The target was the NusA-like transcription termination signal-binding factor from unclassified Diapherotrites.

Target sequence: MKISNEEILLINALQNFSGVTARDCIISTKNILFVVNEKDVGNAIGKKGEKINKLKQKLKKNIEIYGYTEKPENFIKNSLREIKINEITEQDNEGKKIFYLNLDSENKRKIFTQTGKLKKIKELLKRNYKIDDIKIK

Starting binder sequence: GREALEAAVDELYSQYPPERALNAHMVLQMFVQNPQMGRALFKELSPEERKFLRELARLFLDFARKEGLSKDELETLQLQFYFAQRDKVERARQ

The predicted pose of the binder on its target:
């Protein structure tokens, strides 16, 4: 995982603003994504979102906080709280690690309205857990 | 005030290739956040980028003195301006 000098600037800004040191940061045109330890998510966001909303206003960027967990299954579940996941299975095919999410029809429809968030989660899984993809079954 | 600073920073940026100006601005920000890392990155700047950095620093420091900004407020202001300019450069490339 490689963190750019720009991303280091943002990690430092989050630390100064919230006291939380992020593990990873991704900058896109509209968004800044921070990965912090799950235990620190509340501190980074602040009560009722006060800290993160203030940082968003100061940087004029949308900011999202994701919580790192030791097990990637928990990262997925925590990042998709509105989605009921019946089972997560792993398949290693030709050196590529793929997680399969078992969802009922209702939750398949829900997750496919969130394609942007799913794309972000896939990228974070690759960067922080070396998981190449997630697929819905 | 702030509008005059915005105009001055835009004018300074217009005198340099955008990518070099952004790079020098990023190094200026790093000086404030982590001086050791800022010094290391400064050594890799071209003379042109160093000149831009010094001129930009003067604009922010003059503003901070006139407005009575704390160190943290100046640090945040410089970062806000960095991303404003970065966004302008990104939009112009599309």
């Amino acid at each position: 995982m490689k963190i750019s000098n720009e991303e280091i600037l943002l990690i430092n800004a989050l630390q100064n603003f919230s006291g939380v040191t992020a593990r990873d940061c991704i900058i896109s045109t509209k968004n800044i994504l921070f990965v912090v330890n799950e235990k620190d998510v509340g501190n980074a966001i602040g009560k009722k979102g006060e800290k993160i909303n203030k940082l968003k206003q100061k940087l004029k960027k949308n900011i999202e906080i994701y919580g790192y967990t030791e097990k990637p299954e928990n990262f997925i579940k925590n990042s998709l709280r509105e989605i009921k996941i019946n089972e997560i299975t792993e398949q290693d095919n030709e050196g590529k690690k793929i997680f399969y999410l078992n969802l009922d029809s209702e939750n398949k429809r829900k997750i496919f309205t969130q394609t942007g968030k799913l794309k972000k989660i896939k990228e974070l899984l690759k960067r922080n857990y070396k998981i190449d993809d997630i697929k819905i079954k | 005030g702030r509008e005059a600073l915005e105009a001055a920073v835009d004018e300074l940026y217009s005198q340099y290739p955008p990518e070099r100006a952004l790079n020098a601005h990023m190094v200026l920000q790093m000086f404030v956040q982590n001086p050791q890392m800022g010094r290391a990155l400064f050594k890799e700047l071209s003379p042109e980028e160093r000149k831009f950095l010094r001129e930009l620093a003067r604009l922010f420091l003059d503003f901070a003195r006139k407005e009575g900004l704390s160190k943290d407020e100046l640090e945040t202001l410089q970062l806000q301006f960095y991303f404003a300019q970065r966004d302008k450069v990104e939009r112009a490339r599309q």

All structures and changes in binding described here were computed, not measured.

The first step was Q29->L/F83->L. Binder Q29, in helix 2, lay against target L9, and F83, in helix 5, against target L10 and K61. The binder's predicted hold tightened greatly, and this variant became the parent sequence. L29 still met target L9, while L83 added target L59 to its partners. Leucine plausibly fitted among these aliphatic side chains better than a rigid ring, although the substitutions were not separated here.

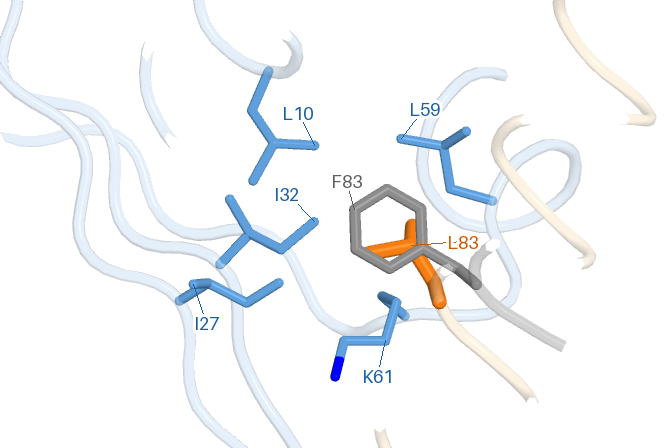
F83->L beside target L10, L59 and K61, with the old side chain gray, the new one orange and target residues blue. These views use one predicted model apiece and draw its polar contacts as dashes; only those that persist from model to model count as bonds in the text.

Y82->Q/E90->M changed helix 5, where Y82 had leaned on and hydrogen-bonded to target E6, and E90 had grazed target T29. In the model, this variant was a much weaker binder. It could not be placed reliably, but losing the tyrosine seemed the likelier cause, given how peripheral E90 was.

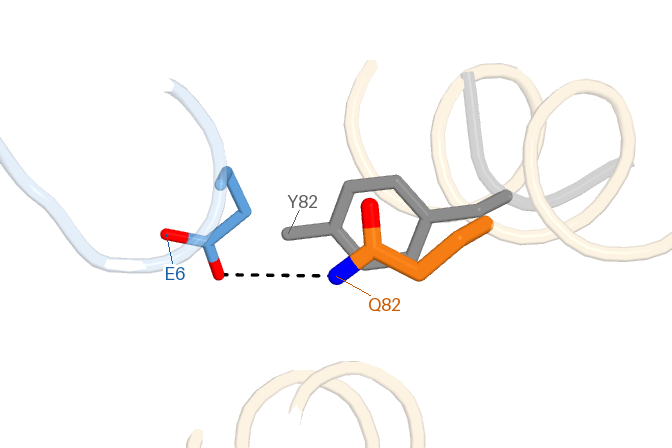
Y82->Q beside target E6.

In R2->Q/R86->A, R2 of helix 1 had sat near the like charge of target K60, while R86 had touched target I27 and formed a salt bridge with E6. Evaluated computationally, the pair hurt binding. Q2 only brushed target K60 and A86 had no lasting partner, so the lost salt bridge and packing probably outweighed any relief of repulsion.

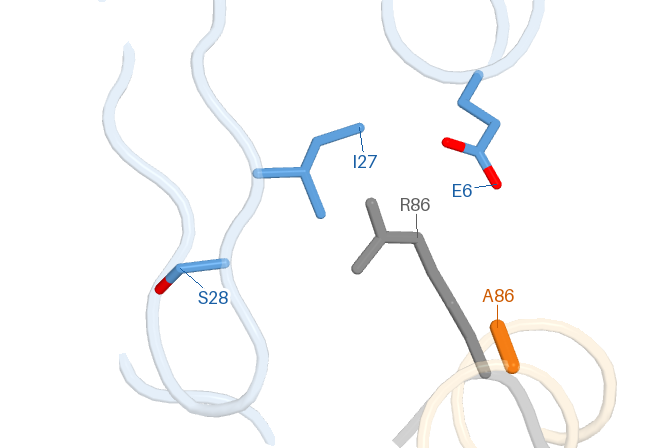
R86->A near target E6, I27 and S28.

L79->A shortened a helix 5 side chain that had rested on target L10 and L59. Following this substitution, predicted binding was sharply reduced, and no dependable pose emerged. Alanine presumably left a cavity in the hydrophobic centre of the interface.

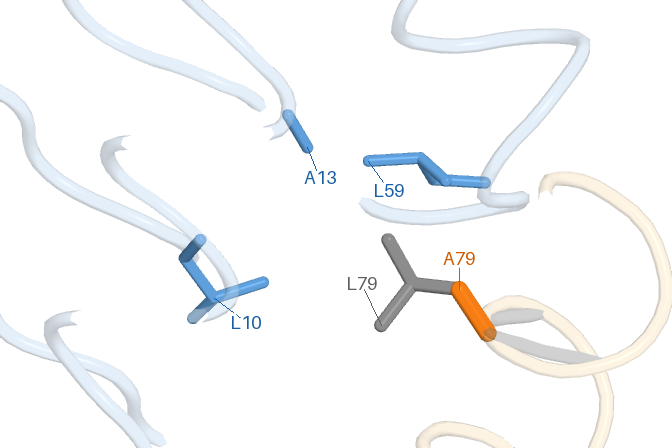
L79->A near target L10, A13 and L59, with the variant laid onto the parent's pose.

L29->Y put an aromatic ring where leucine had met target L9. For this variant, computed affinity fell far below that of the parent sequence. The binding mode became uncertain, perhaps because there was too little room for tyrosine.

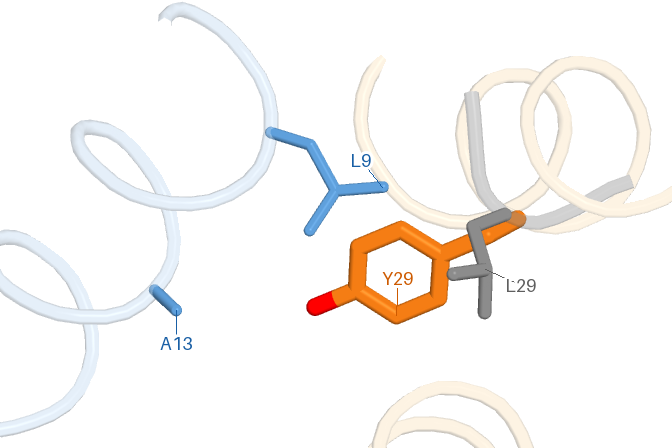
L29->Y near target L9 and A13.

L83->D replaced the leucine lodged among target L10, L59 and K61. The variant showed greatly reduced binding in the prediction and had no trustworthy pose. Despite the nearby lysine, a carboxylate would probably have been costly to bury against leucines.

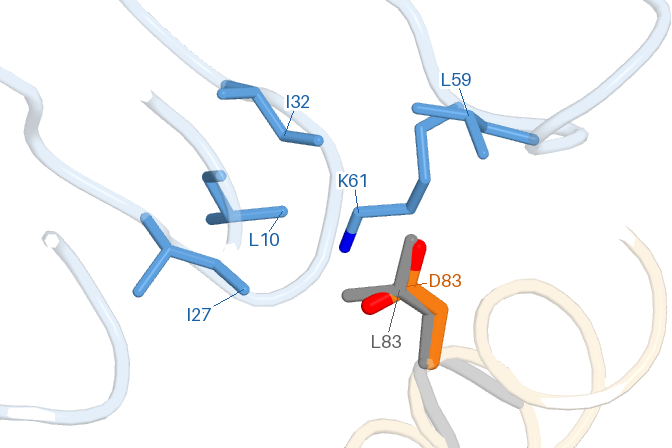
L83->D near target L10, L59 and K61, with the variant laid onto the parent's pose.

M30->F altered the helix 2 residue covering target N5, I8 and L9. With it, the modelled grip on the target tightened, and the substitution was carried forward. F30 had the same partners, so the gain may have come from a broader, less flexible side chain covering that surface more closely.

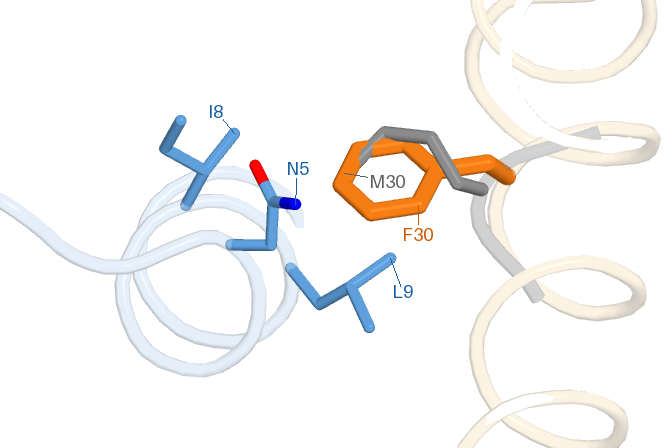
M30->F against target N5, I8 and L9.

L29->Q restored the original glutamine in place of the leucine touching target L9. Modelled in complex, the variant seemed about equal as a binder, and the parent sequence kept L29. Glutamine still lay against target L9, and binder E75 gained a hydrogen bond to target N16. This suggested that the first step had owed more to F83->L, though the background now included F30.

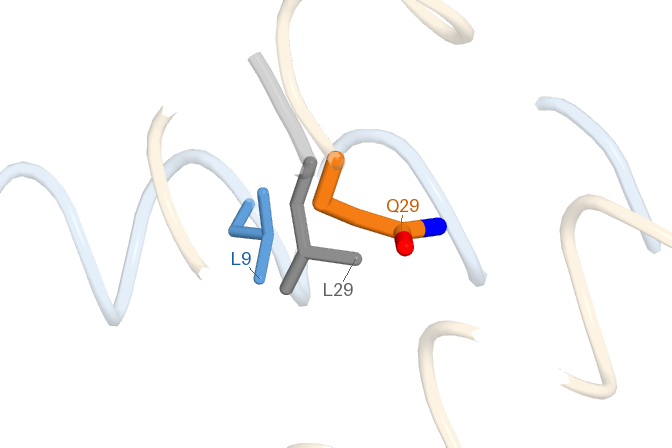
L29->Q beside target L9.

F30->S/Q33->H removed the ring over target N5, I8 and L9, along with a helix 2 glutamine that had hydrogen-bonded to target N12 and the L9 backbone. By calculation, this hurt binding badly. S30 scarcely reached target L9, and H33 bonded to N12 but lost L9. Both changes uncovered the same leucine, which probably contributed to the drop.

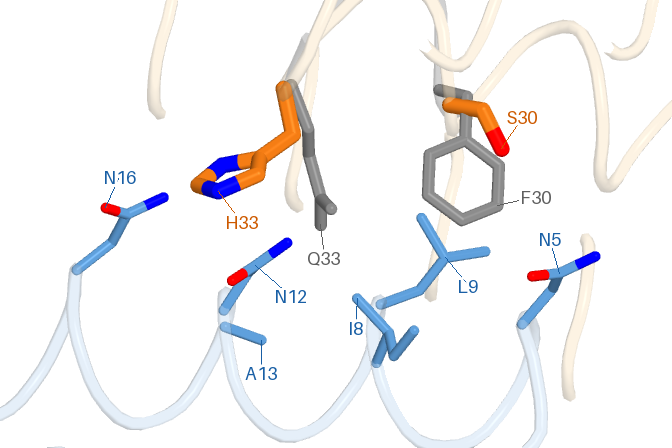
F30->S/Q33->H near target N5, I8, L9 and N12.

E75->A trimmed a helix 5 glutamate that only skimmed target N16. Afterwards, predicted binding was reduced. A75 made no persistent contact, and so faint an interaction did not readily explain the loss, although E75 had hydrogen-bonded to target N16 in some other models.

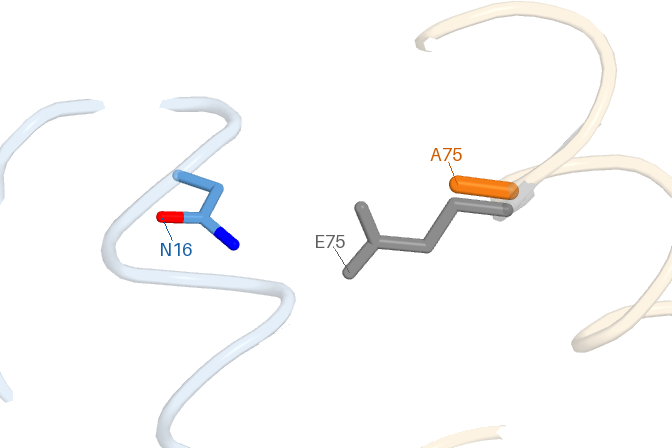
E75->A near target N16.

Next came F30->I/Q80->I/D87->N. F30 had covered target N5, I8 and L9; in helix 5, Q80 had touched target L59 and K60, and D87 had met target T29 and formed a salt bridge with K61. Computed affinity fell steeply relative to the parent sequence. I30 missed target I8, I80 shifted to K58 and L59, and N87 made a neutral hydrogen bond to K61. Binder Q33 also let go of target L9. Poorer coverage and the lost charge pair could both have mattered.

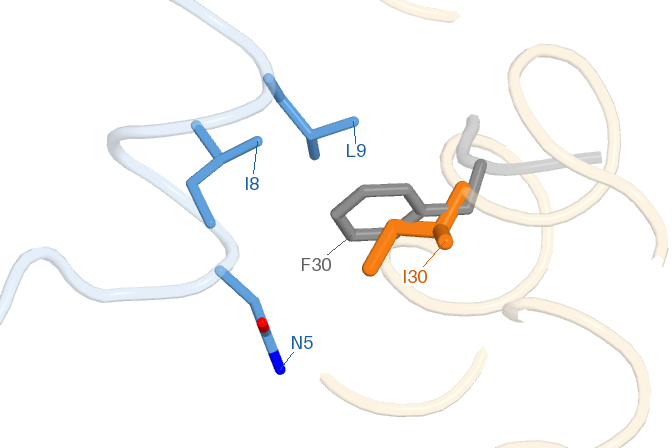
F30->I near target N5, I8 and L9.

L29->I/F30->L/D87->G again replaced the ring and the aspartate paired with target K61, together with the leucine on target L9. The variant showed reduced binding in the model. I29 and L30 touched only target L9, and G87 had no stable contact. As in the previous step, a smaller residue at 30 came with loss of the salt bridge, so their costs could not be separated.

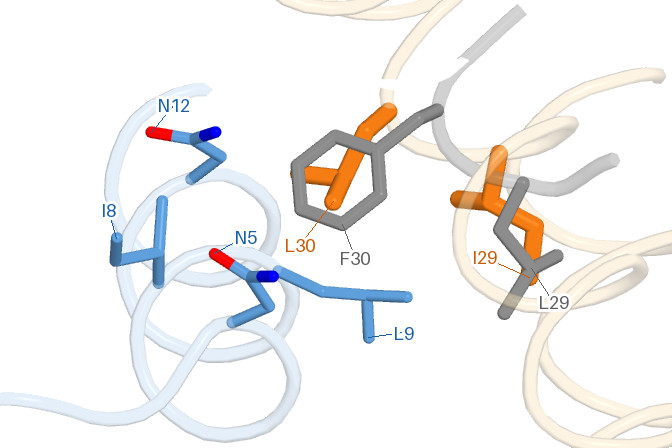
L29->I/F30->L near target N5, I8 and L9.

D10->A/L41->H/E75->Y spanned helices 1, 3 and 5. Binder D10 had made no regular target contact, while L41 and E75 had only grazed target N5 and N16, respectively. The predicted hold tightened, and all three substitutions entered the parent sequence. A10 and H41 remained peripheral, but Y75 lay across target L9, N12 and A13, hydrogen-bonding to N12 and the L9 backbone. Binder Q33 gave up those bonds and turned to target N16, which binder D72 now also touched. Tyrosine's combination of ring and hydroxyl was the most plausible source of the gain, though it was not tested alone.

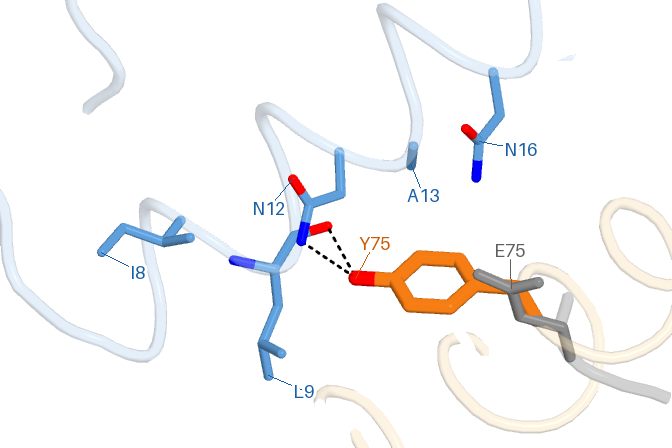
E75->Y near target L9, N12, A13 and N16.

Y75->S/L83->W/R86->V replaced that tyrosine, the leucine among target L10, L59 and K61, and the arginine paired with target E6. The modelled variant appeared to be a far weaker binder, without a convincing pose. Serine and valine probably lacked the reach of their predecessors, and tryptophan may have crowded the leucine's site.

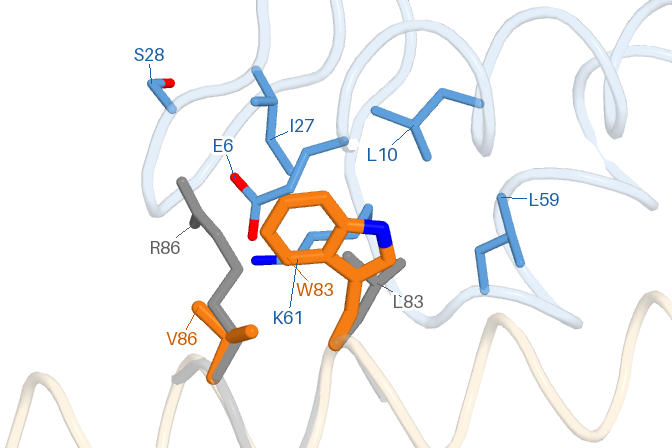
L83->W/R86->V near target E6, L10, I27, L59 and K61, with the variant laid onto the parent's pose.

L61->K changed a residue in binder helix 4 that had no consistent contact with the target. In the computed comparison, it hurt binding. The lysine stayed clear of the target too, yet binder F30 lost target I8, D72 lost target N16, and Y75 lost its hydrogen bond to target N12. The effect was presumably indirect, perhaps through disturbed packing of the binder's own helices.

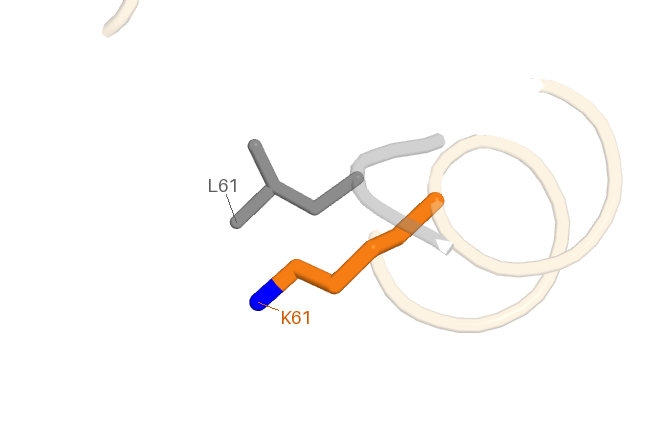
L61->K in the binder, with no target residue close enough to be drawn.

H41->L/Y75->E/L83->F restored three starting residues. H41 had brushed target N5, Y75 had spanned target L9, N12 and A13, and L83 had met target L10, L59 and K61. Following these reversions, predicted binding was greatly reduced. L41 stayed marginal, E75 bonded only to target N16, and F83 traded target L59 for I27, while binder L79 lost target L10. Binder Q33 recovered its earlier hydrogen bonds, apparently without making up for the poorer packing at 75 and 83.

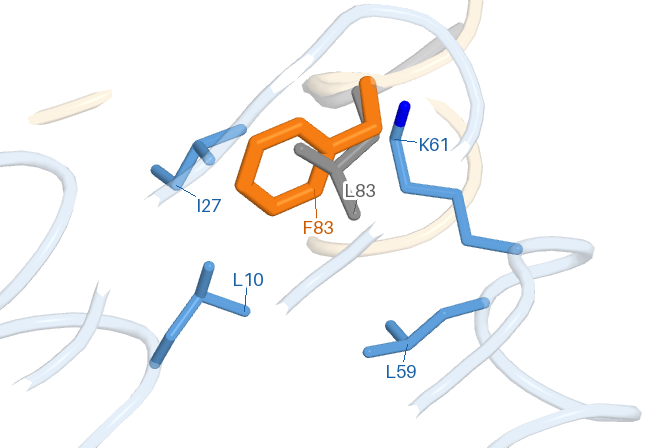
L83->F near target L10, I27, L59 and K61.

In R2->W/L29->F/Q33->P, R2 had been near target K60, L29 had rested on target L9, and Q33 had touched target N12 and bonded to N16. Modelled affinity fell markedly. F29 retained target L9, but W2 and P33 had no steady partners, and binder F30 slipped off target I8 and L9. Proline may have distorted helix 2, and the ring at 29 may have crowded its neighbour.

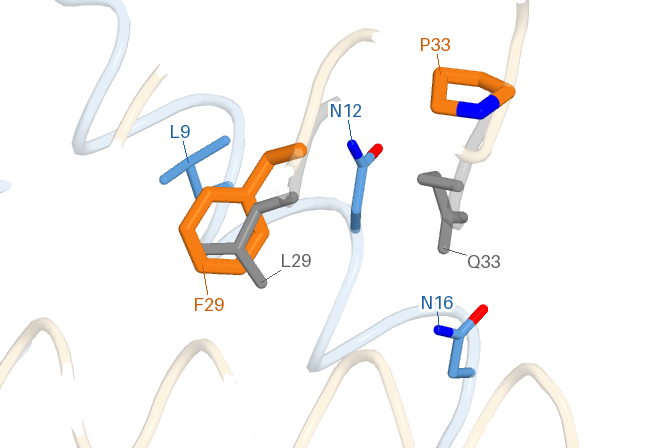
L29->F/Q33->P near target L9, N12 and N16.

L29->Q/M37->Q replaced the leucine on target L9 and a helix 3 methionine that by then had no sustained target contact. The variant showed reduced predicted binding and was not kept. Q29 still met target L9 and Q37 stayed out of contact, but binder Y75 lost its hydrogen bond to target N12. Since L29->Q had been neutral earlier, M37 may have supported the interface indirectly, or L29 may have mattered more once Y75 was present.

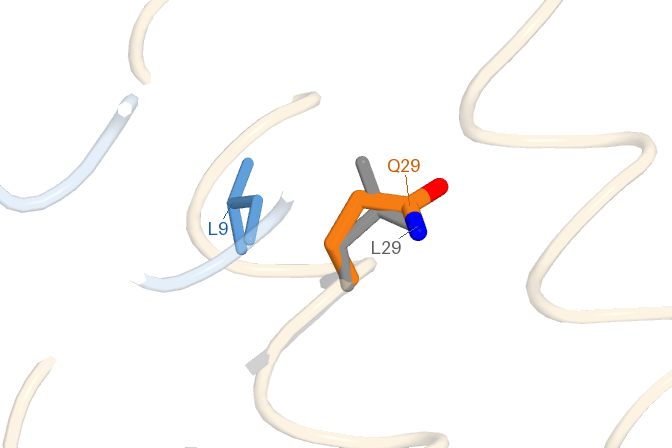
L29->Q beside target L9, in the variant also carrying M37->Q.

The best design therefore carried D10->A/Q29->L/M30->F/L41->H/E75->Y/F83->L. It had a confidently modelled interface and was predicted to bind far better than the starting design.

Final binder sequence: GREALEAAVAELYSQYPPERALNAHMVLLFFVQNPQMGRAHFKELSPEERKFLRELARLFLDFARKEGLSKDELYTLQLQFYLAQRDKVERARQ

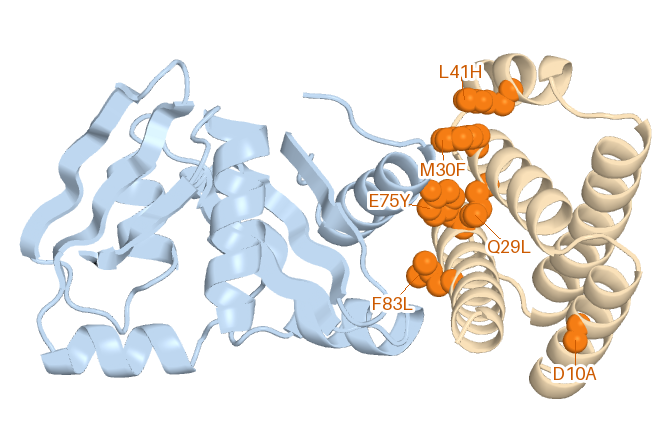
The whole final complex, with the target pale blue, the binder pale orange and side chains that differ from the start as orange spheres.

Overall, the predictions favored close hydrophobic coverage of target L9, L10 and L59 by binder helices 2 and 5. They preferred leucine at binder positions 79 and 83, and phenylalanine at 30 over target N5, I8 and L9, with M26 alongside. Position 29 accepted leucine or, in one background, glutamine. Around this core, the best models had tyrosine at 75 and glutamine at 33 to engage target N12 and N16, Y82 and R86 to meet target E6, and D87 to pair with target K61, although the evidence for these came mostly from combined substitutions. The predictions argued against a cavity at 79, a charge at 83, a small side chain at 30 and aromatic rings at 29 or 83, and probably against proline at 33. They also favored keeping binder L61, even though it lay away from the target.